Target, Z ring-associated protein ZapA from Moraxella atlantae: MTTSHNADNIKQVTIVINGRNRVVNCASDEVETLEHAEKALNSMIQDIRRQTPQIDNEELYMLCALNLSSQAEQLKQVLEREQAASRTLQHMLEVLHKVQPQPAADIQTGAPIESQ

Starting design, a 93-residue minibinder: NDDDKKRDEILIRLGKEIEEIEEEYEYYRELHREAIEVFDEIIKAIKEGGGPDPRIYERFERLLEEAWRSWRQALRDVEEFIELLKEFLKLRQ

Co-folded model of the target and the binder:
């Protein structure tokens, strides 16, 4: 127990989900993210109940899971599309190597600055 | 009830994790934008004949490496989130 920031960084946070209080253990630096998640989850639930006011909990949880699955698939598609952007960055690096062919290599073969 | 408590707890975890993934993606987007700006500065300095400060190449390379790391982490986290969600759906049975 020599690292006090781990012990000091866990908090109990009460959040409201679907009208119920739930206590969650959360790292202190993640509390803001948890509070954003609370708002997003309740907004999703409110939207479902607006469309289907008499929904039972089993159907509510299923629709919540489907909504989150849709959000995750959209994020995955966005990230996979960014792979083309990653290739663009790699191409930029290759262009720079052609134009500036080894200032870092000269530093490495001569007197490395960080070795001072 | 106990089933609702467990499902609430998993749902809260899923909600928090998707927020974390979105935060990582936004960090990647900022790094990517900055890398493009640094690349443009390097090209402009080369065109103007004096060339850029040699240390800007190291800055560009560091931005690229961090952007690639952030992008790979976000993609891994999304794939793990989807597997966790499949397990959540199986708990309905």
């Amino acid at each position: 127990m020599t690292t006090s920031h781990n012990a000091d960084n866990i908090k109990q946070v009460t959040i409201v989900i679907n009208g119920r209080n739930r206590v969650v253990n959360c790292a202190s630096d993640e509390v803001e993210t948890l509070e954003h998640a609370e708002k997003a989850l309740n907004s999703m639930i409110q939207d479902i109940r607006r469309q289907t006011p008499q929904i039972d909990n089993e159907e509510l949880y299923m629709l919540c899971a489907l909504n989150l699955s849709s959000q995750a698939e959209q994020l995955k598609q966005v990230l996979e599309r960014e792979q083309a952007a990653s290739r663009t960055l790699q191409h930029m690096l290759e262009v720079l190597h052609k134009v500036q062919p080894q200032p870092a290599a000269d530093i490495q073969t001569g007197a490395p600055i960080e070795s001072q | 009830n106990d089933d609702d408590k467990k499902r609430d707890e998993i749902l809260i975890r899923l909600g928090k994790e998707i927020e974390e993934i979105e935060e990582e993606y936004e960090y990647y987007r900022e790094l990517h934008r900055e890398a493009i700006e640094v690349f443009d500065e390097i090209i402009k300095a080369i065109k103007e004949g004096g060339g850029p400060d040699p240390r800007i190449y190291e800055r560009f390379e560091r931005l690229l490496e961090e952007a690639w790391r952030s992008w790979r982490q976000a993609l891994r986290d999304v794939e793990e989130f989807i597997e966790l969600l499949k397990e959540f759906l199986k708990l309905r049975q």

The site is long and mostly helical. At one end, the binder's first helix meets a strand region bearing target I15, I17, R20 and R22, beside a patch formed by target L41, Y61 and C64. Both binder helices then follow the target helix that runs through L68, L79 and L89 to L96. Every structure and effect here is a prediction, and none comes from measurement. Each candidate is made from the incumbent, the best design so far, and compared with it. Substitutions are always in the binder.

By the model's reckoning, the E19L variant binds about as well as the incumbent. Leucine lies against target H36 and A37 as the glutamate does, so this first-helix position seems not to need its charge. The starting design stays.

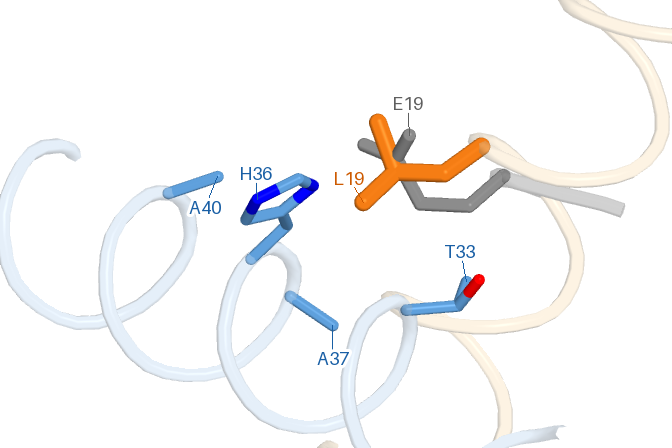
E19L beside target T33, H36 and A37, with the old side chain gray, the new one orange and target residues blue. In every panel, a dashed line is a polar contact in that particular model; the text counts only contacts that most of the models share.

Predicted binding strength for the K5Q, L11R and E20R variant is far lower than for the incumbent, and the model cannot place it reliably on the target. In the incumbent, K5 touches target R22, E20 sits near the like charge of target E30, and L11 nestles among target L41, Y61 and C64. A charged arginine in that largely nonpolar patch is the likeliest cause, though the substitutions are not separated.

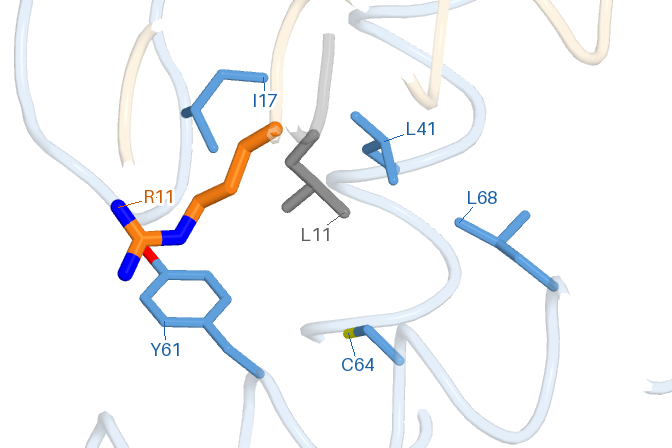
L11R among target I17, L41, Y61, C64 and L68.

E19D, R29F and L89V vs. the incumbent: weaker, as modelled. F29 gains packing on target V78 and E82, but the shorter D19 hardly reaches target H36 and A37, and V89 loses the leucine's contact with target A65. Binder D8 also loses its salt bridge to target R20. These losses may outweigh what the ring adds.

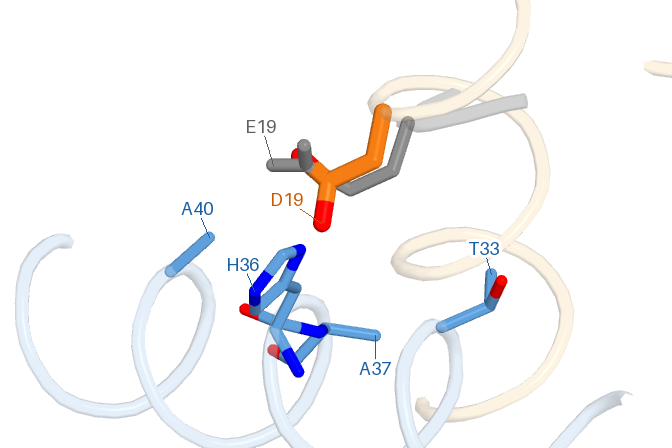
E19D near target T33, H36, A37 and A40.

The computed affinity conferred by L64A exceeds that of the incumbent. On the second helix, the leucine touches target L89 and L93, while alanine keeps only L89. Nearby, binder A35 now reaches target L89 and binder H32 hydrogen-bonds to the backbone of target A85, although hydrogen bonds from binder W68 and R92 disappear. The smaller side chain may let the helices settle closer. L64A is carried forward.

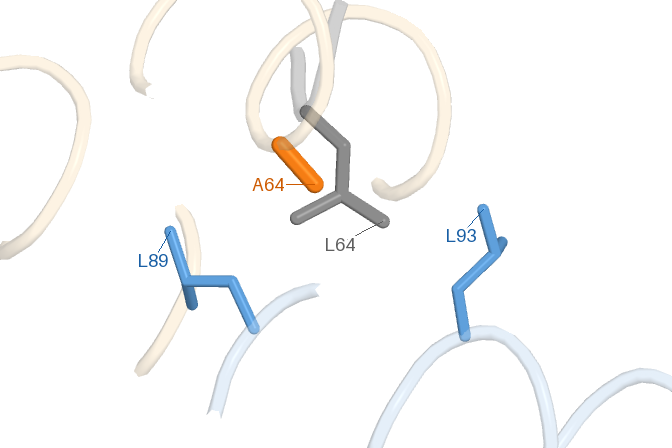
L64A facing target L89 and L93.

With D2I, the predicted association with the target seems to hold. Neither side chain makes lasting contact from this spot at the binder's N-terminus, and the incumbent stays.

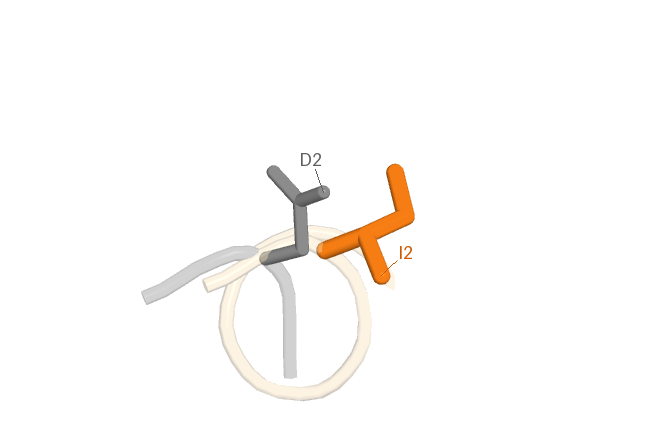
D2I, with no target residue near enough to draw.

The model rates the E20F variant about as good a binder as the incumbent. The substitution removes the like-charge pairing with target E30, but the ring only grazes target T33, and binder D4 loses its hydrogen bond to target N57. Relieving that repulsion brings no evident net gain, and E20 remains.

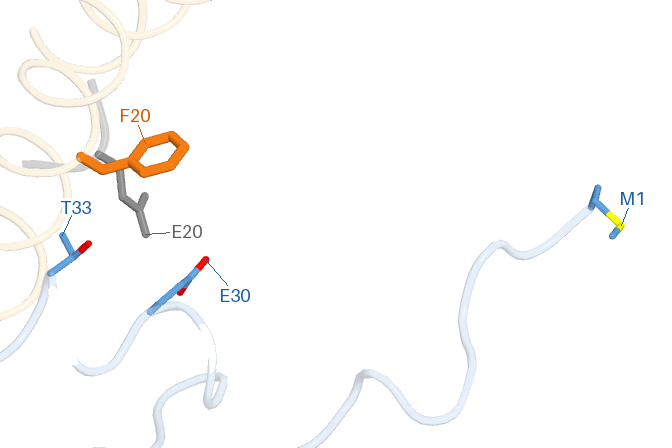
E20F near target M1, E30 and T33.

Binding strength for the V78W variant is predicted to be far lower than for the incumbent. The valine, on the second helix, fits against target A72, L75, K76 and L79. Tryptophan hydrogen-bonds to the backbone of target A72 but loses both leucines, and the binder shifts, costing distant D4 its contacts with target R20 and N57. The indole is probably too bulky for this space.

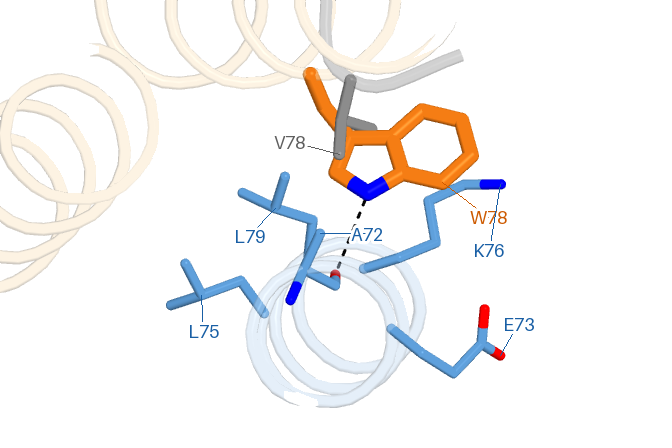
V78W against target A72, L75, K76 and L79.

E19L, Y25H and W71F vs. the incumbent: equivalent, by prediction. L19 keeps the glutamate's partners. H25 gives up target V78 but hydrogen-bonds to target E82, while F71 trades a hydrogen bond to the backbone of target L79 for packing on target E82 and S86. The exchanges may balance, and the set is not kept.

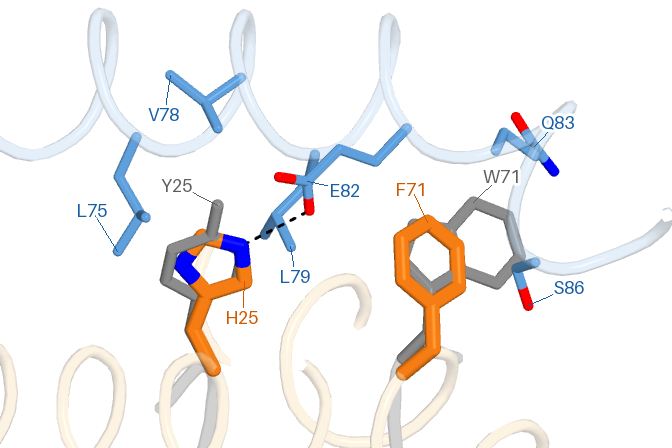
Y25H and W71F along target V78, L79, E82, Q83 and S86.

The modelled affinity conferred by L89M roughly equals that of the incumbent. Near the binder's C-terminus, the flexible methionine keeps the contact with target L66 and adds target A65. Either long nonpolar side chain seems to suit, and the leucine stays.

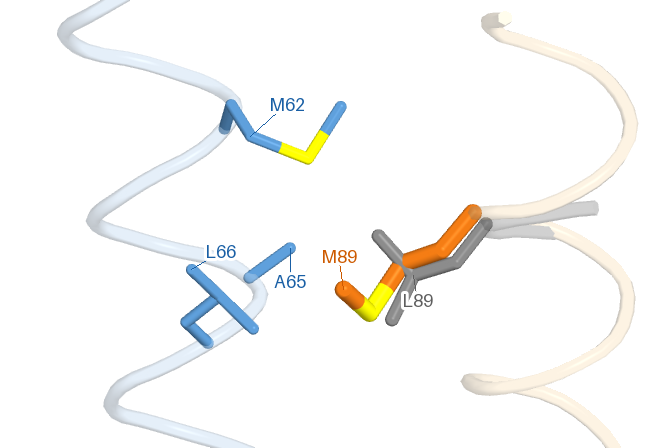
L89M beside target M62, A65 and L66.

With D4W, I12W and E20L, the computed association seems to deteriorate. W4 cannot keep the aspartate's hydrogen bond to target N57. W12 leaves target R22 and V24 for I17, L34, A37 and E38, and L20 rests on target E30 and T33. Binder K5, D8 and L14 each lose a contact, suggesting that the added bulk unsettles the first helix.

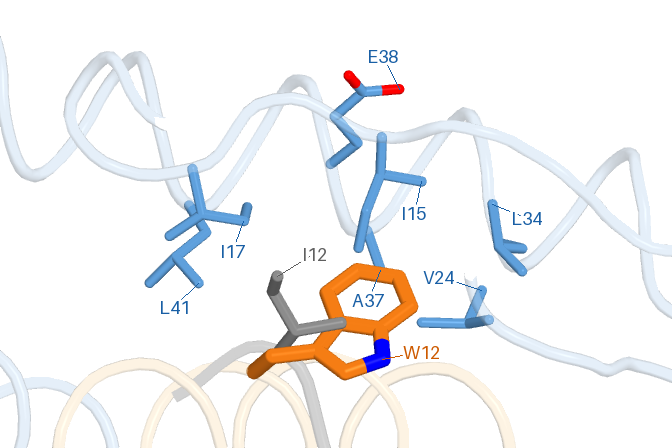
I12W among target I15, I17, V24, L34, A37 and E38.

By the model's reckoning, the E80V variant is about on a par with the incumbent. Neither residue at this second-helix position touches the target consistently, which may be why removing the charge matters little. It is not kept.

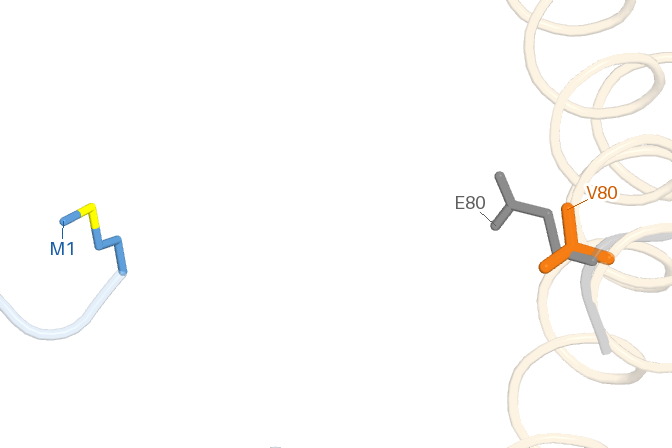
E80V with target M1.

Predicted binding strength for the D8E, L75K and D77A variant is about level with the incumbent. The longer E8 preserves the salt bridges to target R20 and R22 and the hydrogen bond to target Y61. K75 only brushes target L79, where the leucine packs, and position 77 has no regular partner either way. The incumbent stands.

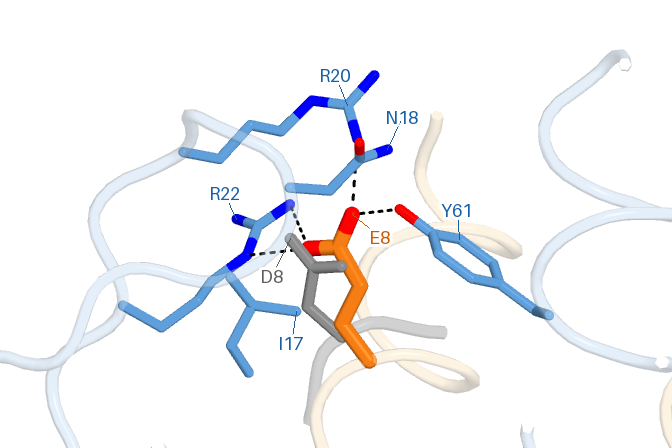
D8E with target I17, R20, R22 and Y61.

K5F, L11N and A64L vs. the incumbent: much weaker, as computed. F5 still meets target R22, and L64 regains target L93 while undoing the earlier favorable substitution. Small, polar N11 makes only faint contact with target L41, Y61 and C64. Losing that nonpolar packing plausibly adds to the cost of the reversion.

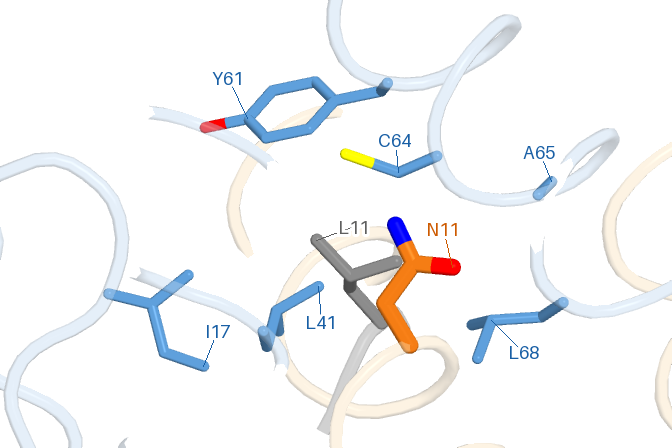
L11N facing target L41, Y61, C64, A65 and L68.

The predicted affinity conferred by A35L trails that of the incumbent. This first-helix alanine touches target L89, yet the larger leucine finds no stable contact, and binder Y28 loses its hydrogen bond to target E82. As at binder position 64, extra bulk may hinder a close approach.

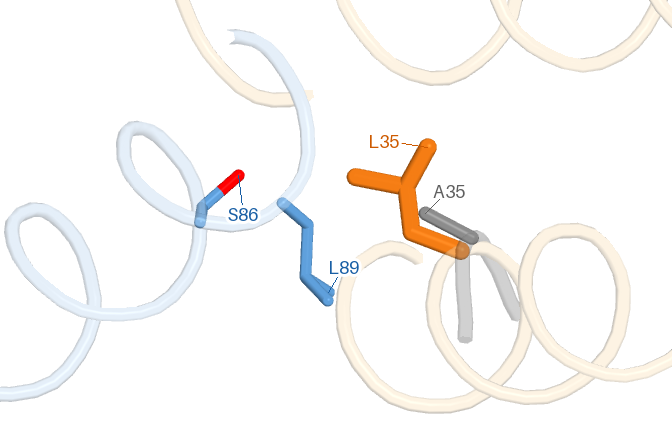
A35L near target S86 and L89.

With K5E, E19L and H32V, the modelled association seems to weaken. E5 still touches target R22, and L19 adds target T33. V32 loses the histidine's packing and backbone hydrogen bond at target A85 and scarcely reaches target L89. Since E19L alone is neutral, suspicion falls on the other two, with the visible loss at position 32.

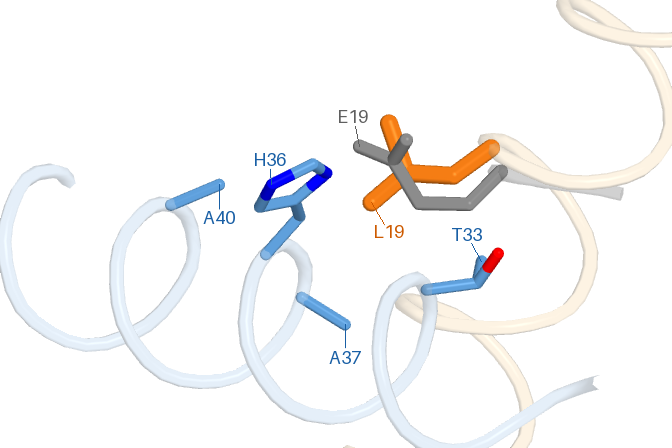
E19L alongside target T33, H36, A37 and A40.

The model makes the R7V, L11W and E19L variant a weaker binder than the incumbent. V7 keeps the contact with target Y61, and L19 those with target H36 and A37. W11 leaves target L41 for A65 and L68, and binder L14 loses its hold on target L68. The ring may be too large for the patch, though R7V could also contribute.

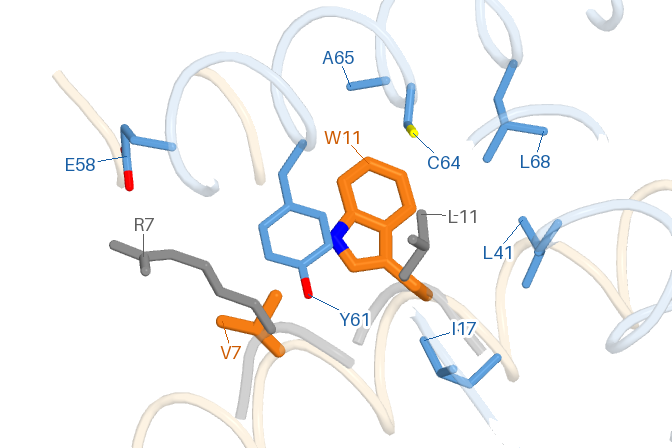
L11W and R7V by target L41, E58, Y61, C64 and L68.

Binding strength for the Y25H, W68L and F88Y variant is predicted to be higher than for the incumbent. H25 again exchanges target V78 for a hydrogen bond to target E82. Binder L68 packs on target S86 and Q90, and Y88 on target A65, where the old rings make only glancing contact. Binder E61 gains a hydrogen bond to target H97, while binder Y28, H32 and A35 each lose an interaction. A snugger fit may explain the gain, but no single substitution can be credited, and all three are kept.

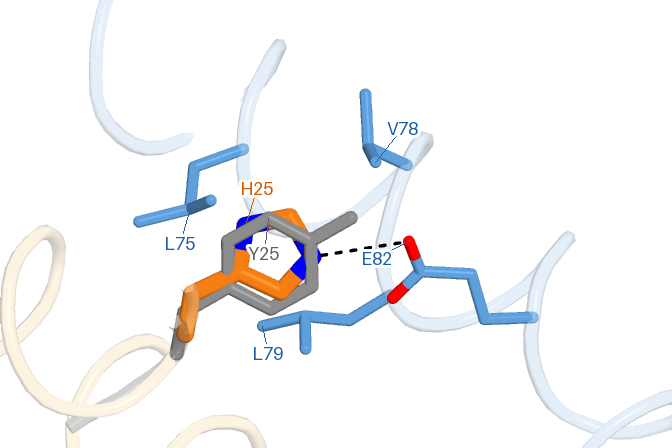
Y25H against target L75, V78, L79 and E82.

The best design overall carries Y25H, L64A, W68L and F88Y. It is predicted to bind far better than the start, with a confidently modelled interface.

Final sequence: NDDDKKRDEILIRLGKEIEEIEEEHEYYRELHREAIEVFDEIIKAIKEGGGPDPRIYERFERLAEEALRSWRQALRDVEEFIELLKEYLKLRQ

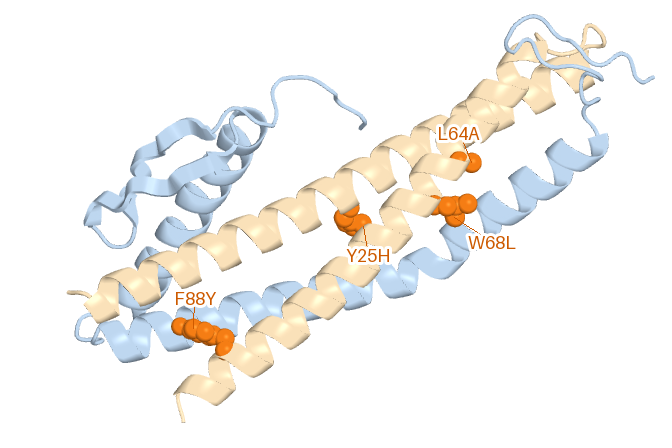
The final complex, with the target pale blue, the binder pale orange and the side chains that differ from the start as orange spheres.

Against this target, the predictions favor nonpolar side chains of well-matched size. Binder position 11 appears to want leucine against target L41, Y61 and C64, since every candidate with a charged, polar or bulkier residue there fares worse, albeit with other substitutions present. Position 78 favors valine over tryptophan, and positions 35 and 64 favor alanine over leucine near target L89 and L93. Binder F39, F60, F81 and L85 supply further packing but are untested.

Among polar contacts, the favored designs keep an acid at binder position 8 for target R20 and R22, and histidine at 32 beside target A85. H25, L68 and Y88 are favored as a set. Position 19 accepts glutamate or leucine, and 89 leucine or methionine, while the candidate shortening both is predicted to be weaker. Hydrophobic substitutions at 2, 20 and 80 bring no predicted gain. The changes to avoid are polarity at position 11 and added bulk where the helices already lie close.